User: What is the target, and where does the binder sit?

Advisor: It is phosphoribosylaminoimidazole-succinocarboxamide synthase, an enzyme of purine biosynthesis. The site spans strands, loops and helices rich in charged side chains. All structures and binding effects here are computed, not measured in a laboratory.

User: The target sequence: MEAMRESSYPNLIYRGKVRDTHDIGDGKFLMVSTDRISAYDVVLPSVVPGKGSVLNQISSFWFGKTQHLVNNHFIELGLDNNQLNLDNGLATRSMIVKKAERVDVECIVRGYITGSAWSEYKSTGKVSGISMPEGLKEGDKFPEPLFTPTTKADEGHDENMTMEEVVDLVGTETADKLTDLSISIYNYAHDFALDTGIIIADTKMEFGFINDELCLIDELLTPDSSRFWDTIGYEPGKSQPNFDKQYVRDWLNSQGWDHNPPAPELPDNVVNITRDRYTEAFTRLTGQTLR

The starting binder, an 84-residue minibinder: SYEDLLRRFRRQLGSDGSEDDMLEAMADFFGRIDDDRWDDDQYYARSLRRMLRGEMSEREREKILRRAIRRFSRLQGLDDSWLD

Co-folded model of the target and the binder:
Amino acid sequence: MEAMRESSYPNLIYRGKVRDTHDIGDGKFLMVSTDRISAYDVVLPSVVPGKGSVLNQISSFWFGKTQHLVNNHFIELGLDNNQLNLDNGLATRSMIVKKAERVDVECIVRGYITGSAWSEYKSTGKVSGISMPEGLKEGDKFPEPLFTPTTKADEGHDENMTMEEVVDLVGTETADKLTDLSISIYNYAHDFALDTGIIIADTKMEFGFINDELCLIDELLTPDSSRFWDTIGYEPGKSQPNFDKQYVRDWLNSQGWDHNPPAPELPDNVVNITRDRYTEAFTRLTGQTLR
Amino acid sequence: SYEDLLRRFRRQLGSDGSEDDMLEAMADFFGRIDDDRWDDDQYYARSLRRMLRGEMSEREREKILRRAIRRFSRLQGLDDSWLD
């Protein structure tokens, strides 16, 4: 599969860290998942061939699976569109979506204690102001999933939000809906993935309004937006076997990189292992062969 | 002010080191957090290091330092009400 760093499709309106968004008229976007990879908020000089296709098709799968919980922006895969004249390289990594008025809250749900939640717990016994049982190890499951939102900044970087700050931004009704939907979607996806041999430890979701209805947008439950752990070998207190970006992060840390640009180039073996892990996640979750 | 934030936070921590030592320790703290998907912790690590190198405007310094202190305090269980 030919690697793609940047989409050259017309009418680019936004180039994110890994996705390019094009205006295709009639209230629709073409969203292209590229092979760019980022870590520690830095876009790496390397690409991971095929990664964009995995991200695109995992998102499509989850939009279909979660549509009973909430509407979403998904229309069709680029692979299923015959009006936009997409070549195979672009079709496999793209989807057509409805435009939405973005809600400027990143809806993060944490089911397992790791990352900054672990750091807070070690120091305070709490996560997001909620007291936790004593004796939890890194990687333990929370008694209940936690909603830990952040801002969605137009410039600069996202910041952690209290629920009061979410209410101030979007109002009580929308804040309650974001909380309830995020947790419901996480719980559904967690239980589904667990049956396939994958633990979804945490995930980031985004919402927007389409015709005044709150809908899922962006990507959904991918290895870039989530931590995916292998149920085989899962053990609190240890590094978890994973199908997500953690492998790249671990390699970067092993090089002594201080997380400031420029980032080191990834060796071919790191790229290949990352690609294989992302593809394995797709196959396990969906039971399908990547298109 | 930027200087007021540094002075008050250093006093709160009871640090014997310089203000630069405190900023370095905060940057190291944020840099060690293995969570870069949707939290700003890596951003704070980089920003504090830029601050130490003098690569930040006066307005930017105060804004970012206030946010970094609040985030650090919440992760460490320190009182952050004085930041308001």
């Amino acid at each position: 599969m030919e690697a793609m760093r940047e989409s050259s499709y017309p009418n680019l309106i936004y180039r994110g860290k890994v996705r390019d968004t094009h205006d295709i008229g009639d209230g629709k976007f073409l969203m292209v998942s590229t092979d760019r990879i980022s870590a520690y908020d830095v876009v790496l000089p390397s690409v991971v061939p095929g990664k964009g296709s995995v991200l695109n098709q995992i998102s499509s799968f989850w939009f279909g699976k979660t549509q009973h919980l909430v509407n979403n922006h998904f229309i069709e895969l680029g692979l299923d569109n015959n009006q936009l004249n997409l070549d195979n390289g672009l079709a496999t990594r793209s989807m057509i979506v409805k435009k939405a008025e973005r809600v400027d809250v990143e809806c993060i749900v944490r089911g397992y204690i790791t990352g900054s939640a672990w750091s807070e717990y070690k120091s305070t016994g709490k996560v997001s102001g909620i007291s936790m049982p004593e004796g939890l190890k890194e990687g333990d499951k929370f008694p209940e999933p936690l909603f830990t939102p952040t801002t969605k900044a137009d410039e600069g970087h996202d910041e952690n939000m209290t629920m009061e700050e979410v209410v101030d931004l979007v109002g009580t009704e929308t804040a309650d809906k974001l909380t309830d939907l995020s947790i419901s979607i996480y719980n559904y996806a967690h239980d589904f993935a667990l049956d396939t041999g994958i633990i979804i430890a945490d995930t980031k979701m985004e919402f927007g309004f389409i015709n005044d209805e709150l809908c899922l947008i962006d990507e959904l439950l991918t290895p870039d937006s989530s931590r995916f752990w292998d149920t085989i070998g899962y053990e609190p207190g240890k590094s978890q076997p994973n199908f997500d970006k953690q492998y790249v992060r671990d390699w970067l840390n092993s090089q002594g990189w201080d997380h400031n640009p420029p980032a080191p180039e990834l060796p071919d073996n790191v790229v290949n292992i990352t690609r294989d892990r992302y593809t394995e996640a797709f196959t396990r979750l969906t039971g399908q062969t990547l298109r | 002010s930027y200087e007021d934030l540094l002075r008050r936070f250093r006093r709160q921590l009871g640090s014997d080191g310089s203000e630069d030592d405190m900023l370095e320790a905060m940057a190291d703290f944020f840099g060690r957090i293995d969570d870069d998907r949707w939290d700003d912790d890596q951003y704070y690590a980089r920003s504090l290091r830029r601050m130490l190198r003098g690569e930040m405007s006066e307005r930017e310094r105060e804004k970012i330092l206030r946010r970094a202190i609040r985030r650090f305090s919440r992760l460490q269980g320190l009182d952050d009400s004085w930041l308001d």

How do they meet?

Advisor: An acidic binder loop, residues 33 to 38, faces target R110, R227 and R249, with the binder's third and fourth helices alongside. This design is the first reference against which mutants are compared.

User: Take F29Y/W38Y/D39E. F29, in the second helix, has no steady contact. Loop residue W38 rests against target I108, D202, T203 and K204, while D39, in the third helix, binds target R110 and S116. Would this help or hurt the interaction?

Advisor: Help, in the prediction, and the mutant becomes the reference. Y38 keeps those neighbors and adds hydrogen bonds to target D202 and the backbone of D202, T203 and S225. E39 keeps its partners and reaches target T150; Y29 grazes target S119. Tyrosine's hydroxyl plausibly suits this polar pocket, but no substitution can take sole credit.

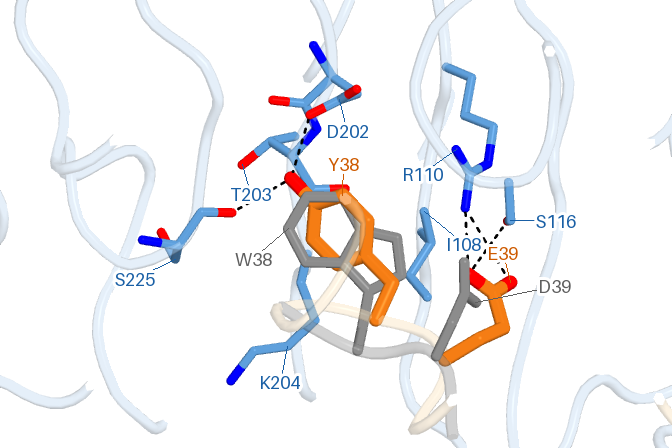
W38Y and D39E, old side chains gray and new ones orange, with target I108, R110, S116 and D202 in blue. Each close-up shows one of several predicted models, with close polar atoms joined by dashes; the discussion ignores those that don't recur across predictions.

User: In D34P/Y38E/R74K, loop residue D34 binds target Q246 and R249, Y38 fills that pocket, and fourth-helix R74 brushes target E120, N160 and E165. Does recognition improve?

Advisor: No, predicted recognition worsens greatly, with no reliable placement of the binder. Proline removes a salt bridge and glutamate puts negative charge near target D202; either could be responsible.

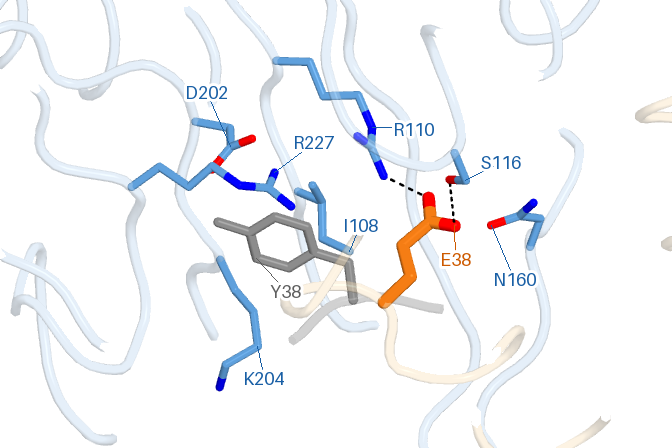
Y38E with target I108, D202 and K204.

User: Loop residue D36 contacts target Y40, hydrogen-bonds to its backbone and pairs with target R249. Estimate whether D36F improves, impairs or maintains binding.

Advisor: It likely impairs binding severely; the model finds no convincing complex. Phenylalanine is bulky and can form neither polar bond, suggesting that this spot favors a small acidic group.

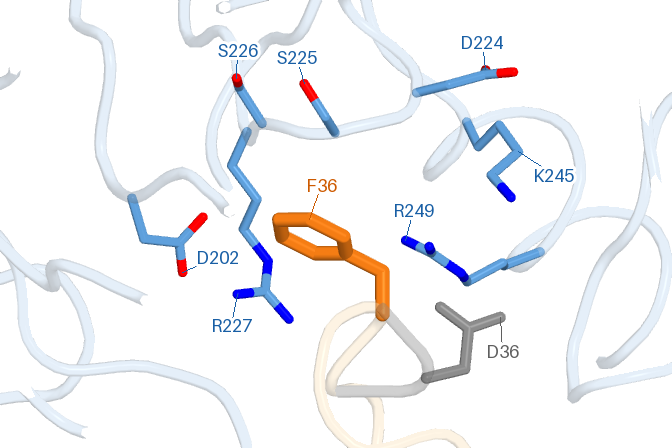
D36F with target R227, K245 and R249.

User: Y43, in the third helix, leans on target H157. Would Y43I help or hurt?

Advisor: It is predicted to hurt. I43 still meets H157 and also touches target D41, but binder D35 loses some contact with target S116. A flat ring probably fits against histidine better than a branched chain does.

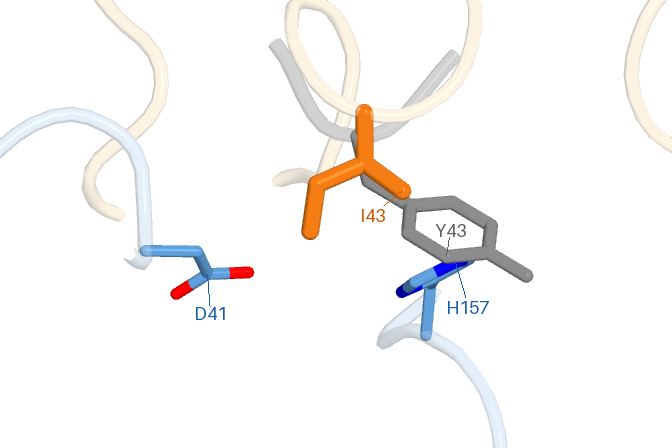
Y43I with target D41 and H157.

User: Consider R37A/E39D/R71E. Loop residue R37 contacts target S226, R227 and D244; E39 contacts target R110, S116 and T150; fourth-helix R71 hydrogen-bonds to target S116 and N160. Is recognition better?

Advisor: No, computed recognition worsens. A37 stays against S226 and R227, but D39 only skims target K17, and E71 only N160. Binder D34 also loses target Q246 and R249. The combined loss of polar bonds may explain it.

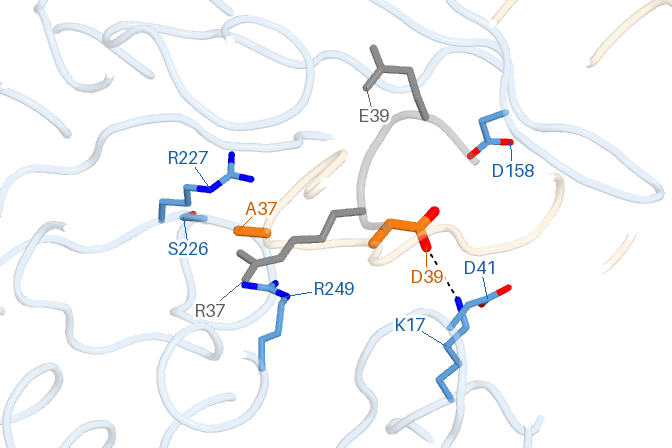
R37A and E39D, with the old binder overlaid on the new pose, near target K17, S226 and R227.

User: What does R37P do to binding? The arginine bonds to target S226's backbone and pairs with D244, while lying near the similarly charged R227.

Advisor: It likely maintains binding, and the reference stays. P37 rests against R227. Binder D34 loses bonds, but D36 gains target R110 and S116, so the loop seems to compensate by trading partners.

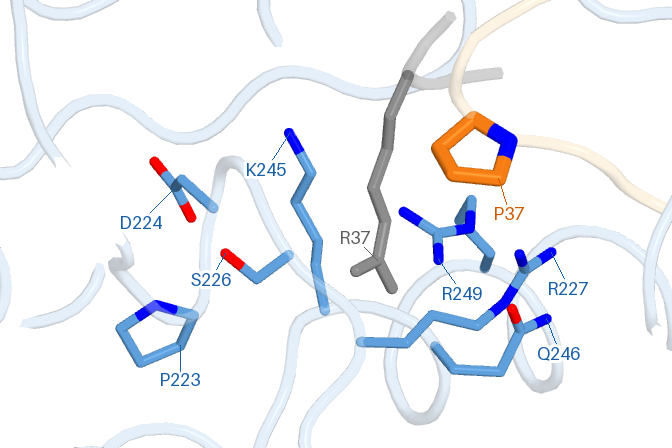
R37P with target S226, R227 and R249.

User: In Y44P/R53Y/R67E, third-helix Y44 hydrogen-bonds to target H157, R53 in that helix has no lasting contact, and fourth-helix R67 pairs with target E159. Help or hurt?

Advisor: Hurt, heavily: no dependable pose is predicted. Proline could distort the helix, and glutamate could repel E159, but this mutant cannot separate the effects.

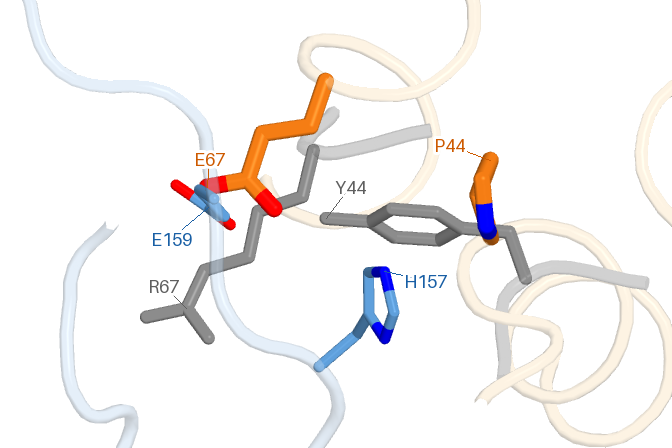
R67E and Y44P with target H157 and E159.

User: Binder D40, early in the third helix, touches target H157 and sits near target D41. Does D40G improve recognition?

Advisor: Yes, predicted recognition improves greatly, making this the new reference. G40 only grazes target H157 and D158, but its neighbors rearrange. Binder R37 enters the pocket at target I108 and D202, Y38 moves out toward target T150, and D36 gains a salt bridge to target K245. Removing an acid beside target D41 probably relieves repulsion, and glycine may give the loop room to settle.

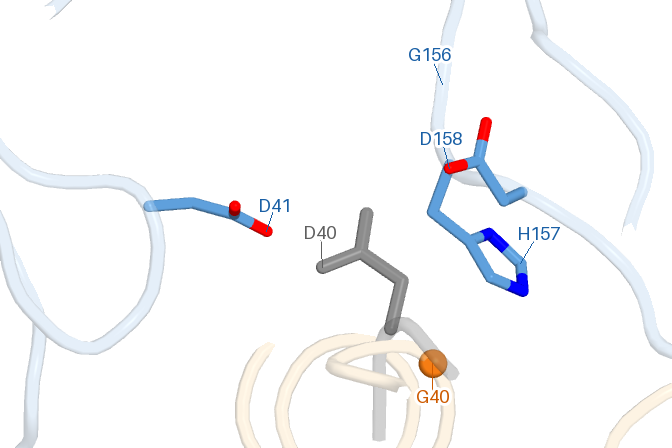
D40G with target D41, H157 and D158.

User: R37 now fills that pocket, pairing with target D202 and bonding to the backbone of D224 and S225. Estimate the effect of R37P on this reference.

Advisor: It likely impairs binding sharply. P37 makes only faint contact there, and binder D34 loses target Y40. The substitution was tolerated when Y38 held the pocket; now it apparently removes an anchor that proline cannot replace.

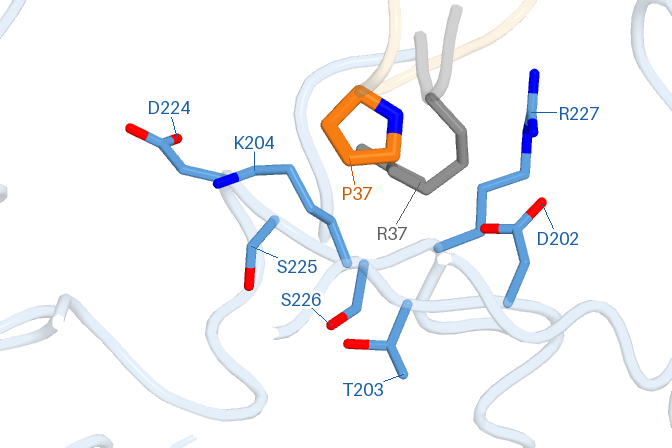
R37P with target D202, D224 and S225.

User: In M22I/D41P/R61A, binder D41, in the third helix, brushes target S116. M22 and R61, in the second and fourth, have no steady contact. Would it help or hurt?

Advisor: Hurt, by a wide predicted margin. None of the new residues holds onto the target, yet binder R37 loses its bond to target D224's backbone. Direct contacts explain little; proline may disturb the neighboring loop, or the other substitutions the fold.

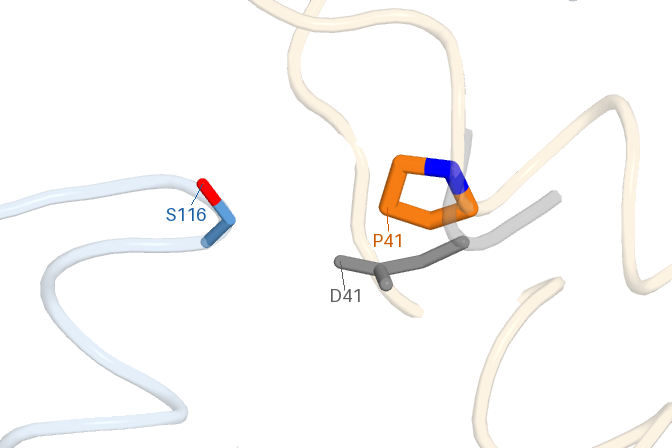
D41P with target S116.

User: R71 hydrogen-bonds to target S116. Does R71L confer improved recognition?

Advisor: No, modelled recognition falls steeply, leaving no trustworthy pose. Leucine cannot make that bond, but the earlier mutant containing R71E lost it too and fared less badly. Polarity here, or an effect on the binder's own structure, may also matter.

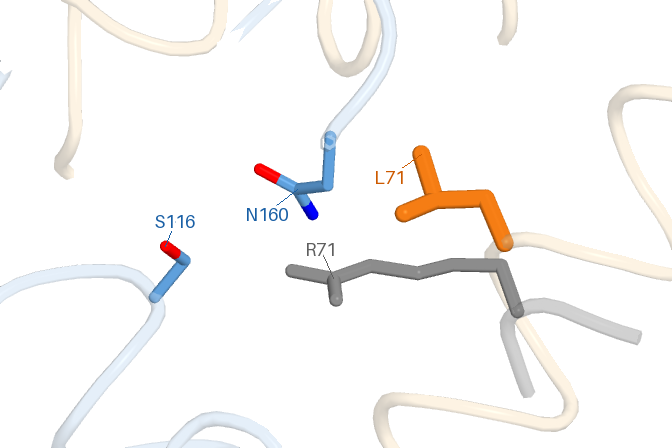
R71L with target S116 and N160.

User: Estimate the effect of D34Q/Y38D/R46L. D34 binds target Y40, R227, Q246 and R249; Y38 lies against target T150, E159 and N160; third-helix R46 touches target N260.

Advisor: Binding is likely much impaired, and the binder cannot be placed with confidence. Glutamine lacks the charge to pair with R249, and aspartate could repel E159, though neither substitution is isolated.

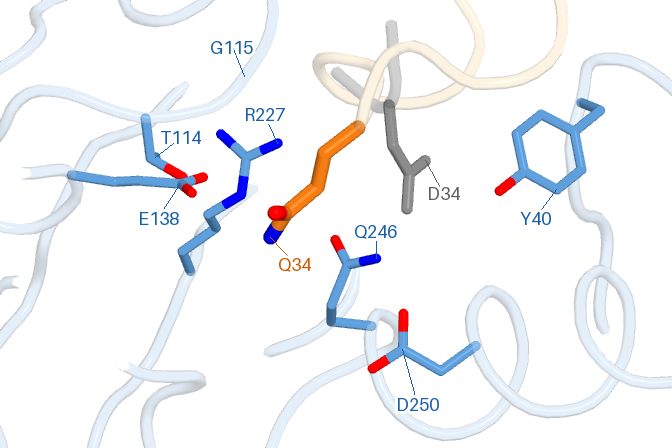
D34Q with target Y40, R227 and Q246.

User: In E3R/R37P/D41P, first-helix E3 has no regular partner, R37 occupies the pocket at target D202, and binder D41 skims target S116. Help or hurt?

Advisor: Hurt, substantially, as predicted. R3 and P41 make no steady contact, while P37 lies against target R227. Binder Y38 returns to the pocket, apparently without making up the loss. R37P alone could account for a drop this large.

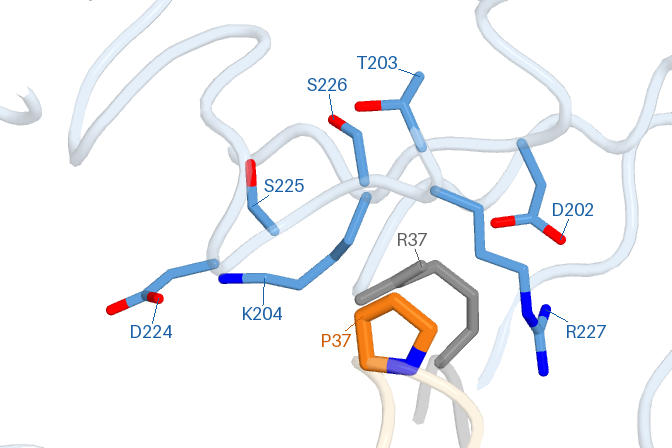
R37P with target D202, S225 and R227.

User: R67 forms a salt bridge with target E159. Does R67E by itself improve recognition?

Advisor: No; predicted recognition is essentially unaffected. E67 sits near E159 despite their matching charges, and binder Q76 gains a hydrogen bond to target S123. The salt bridge seems dispensable, which casts suspicion on Y44P or R53Y in the earlier combination, though that used a different reference.

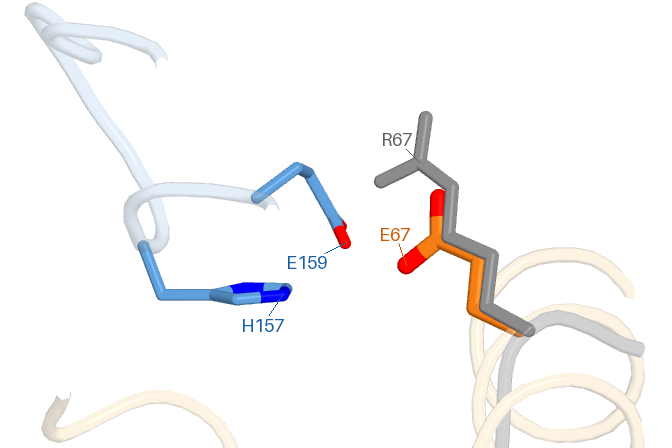
R67E with target H157 and E159.

User: Estimate the effect of A25G/R37P/L52A. A25 and L52, in the second and third helices, lack steady target contacts; R37 pairs with target D202.

Advisor: It likely impairs binding greatly. G25 and A52 gain no partners, P37 rests against target S225, and Y38 again takes the pocket. Losing the arginine is probably enough, although the smaller residues might also loosen the fold.

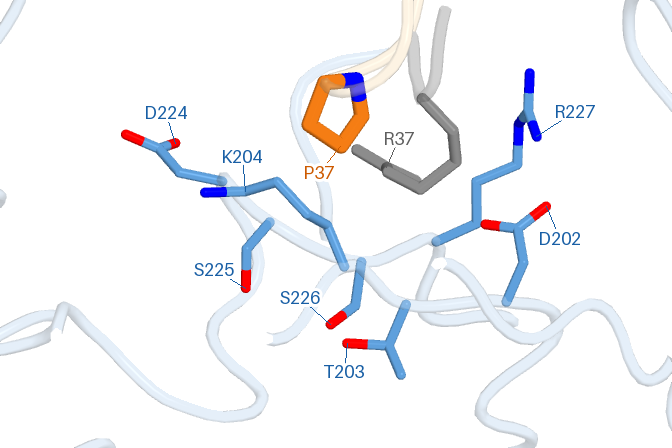
R37P with target D202, D224 and S225.

User: D80, in the binder's tail, has no stable target contact. Would D80S help or hurt?

Advisor: Neither, really, in the prediction. Serine finds no partner either, so this charge appears unimportant to the interface.

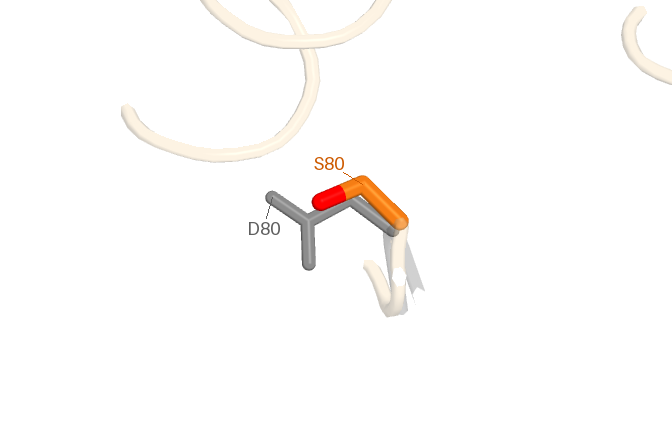
D80S, with no target residue near enough to draw.

User: L6, in the first helix, makes no steady contact with the target. Does L6A improve recognition?

Advisor: No; computed recognition is about the same. Alanine also stays clear of the target, and the modelled complex seems to tolerate the smaller side chain.

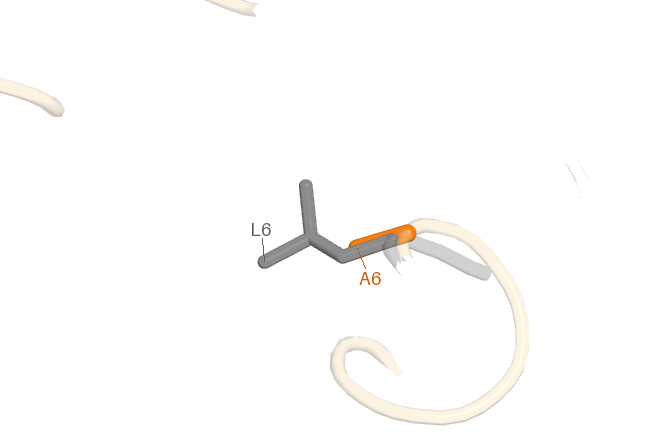
L6A, with no target residue within drawing range.

User: Which design comes out best?

Advisor: The one carrying F29Y/W38Y/D39E/D40G, which is predicted to bind far better than the start, with a confidently modelled interface.

Its sequence: SYEDLLRRFRRQLGSDGSEDDMLEAMADYFGRIDDDRYEGDQYYARSLRRMLRGEMSEREREKILRRAIRRFSRLQGLDDSWLD

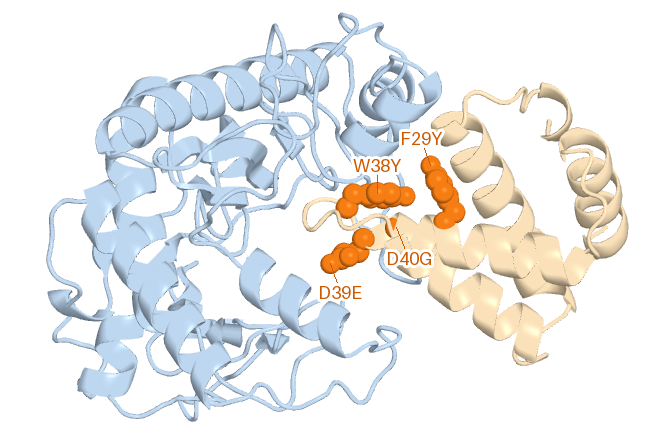
The final complex, target pale blue and binder pale orange, with side chains that differ from the start as orange spheres.

User: What does this target want from a binder?

Advisor: The predictions favor an acidic loop with an arginine anchor. Binder D34, D35 and D36 meet target R110, K245 and R249, although only D36 is tested alone. R37 reaches into the pocket at target I108 and D202, pairing with the acid and bonding to nearby backbone. Glycine is favored over aspartate at binder position 40, seemingly allowing that arrangement.

Around this core, the predictions favor an aromatic at binder 43 against target H157 and arginine at 71 by target S116. Binder Y38, E39 and Y44 add contacts whose separate worth is uncertain, while positions 6, 67 and 80 tolerate the substitutions tried.

They disfavor hydrophobic replacements at binder 36 and 71, and proline at 37 once arginine holds the pocket. Prolines at 34, 41 and 44 and acids at 38 are also suspect, though they appear only in combinations.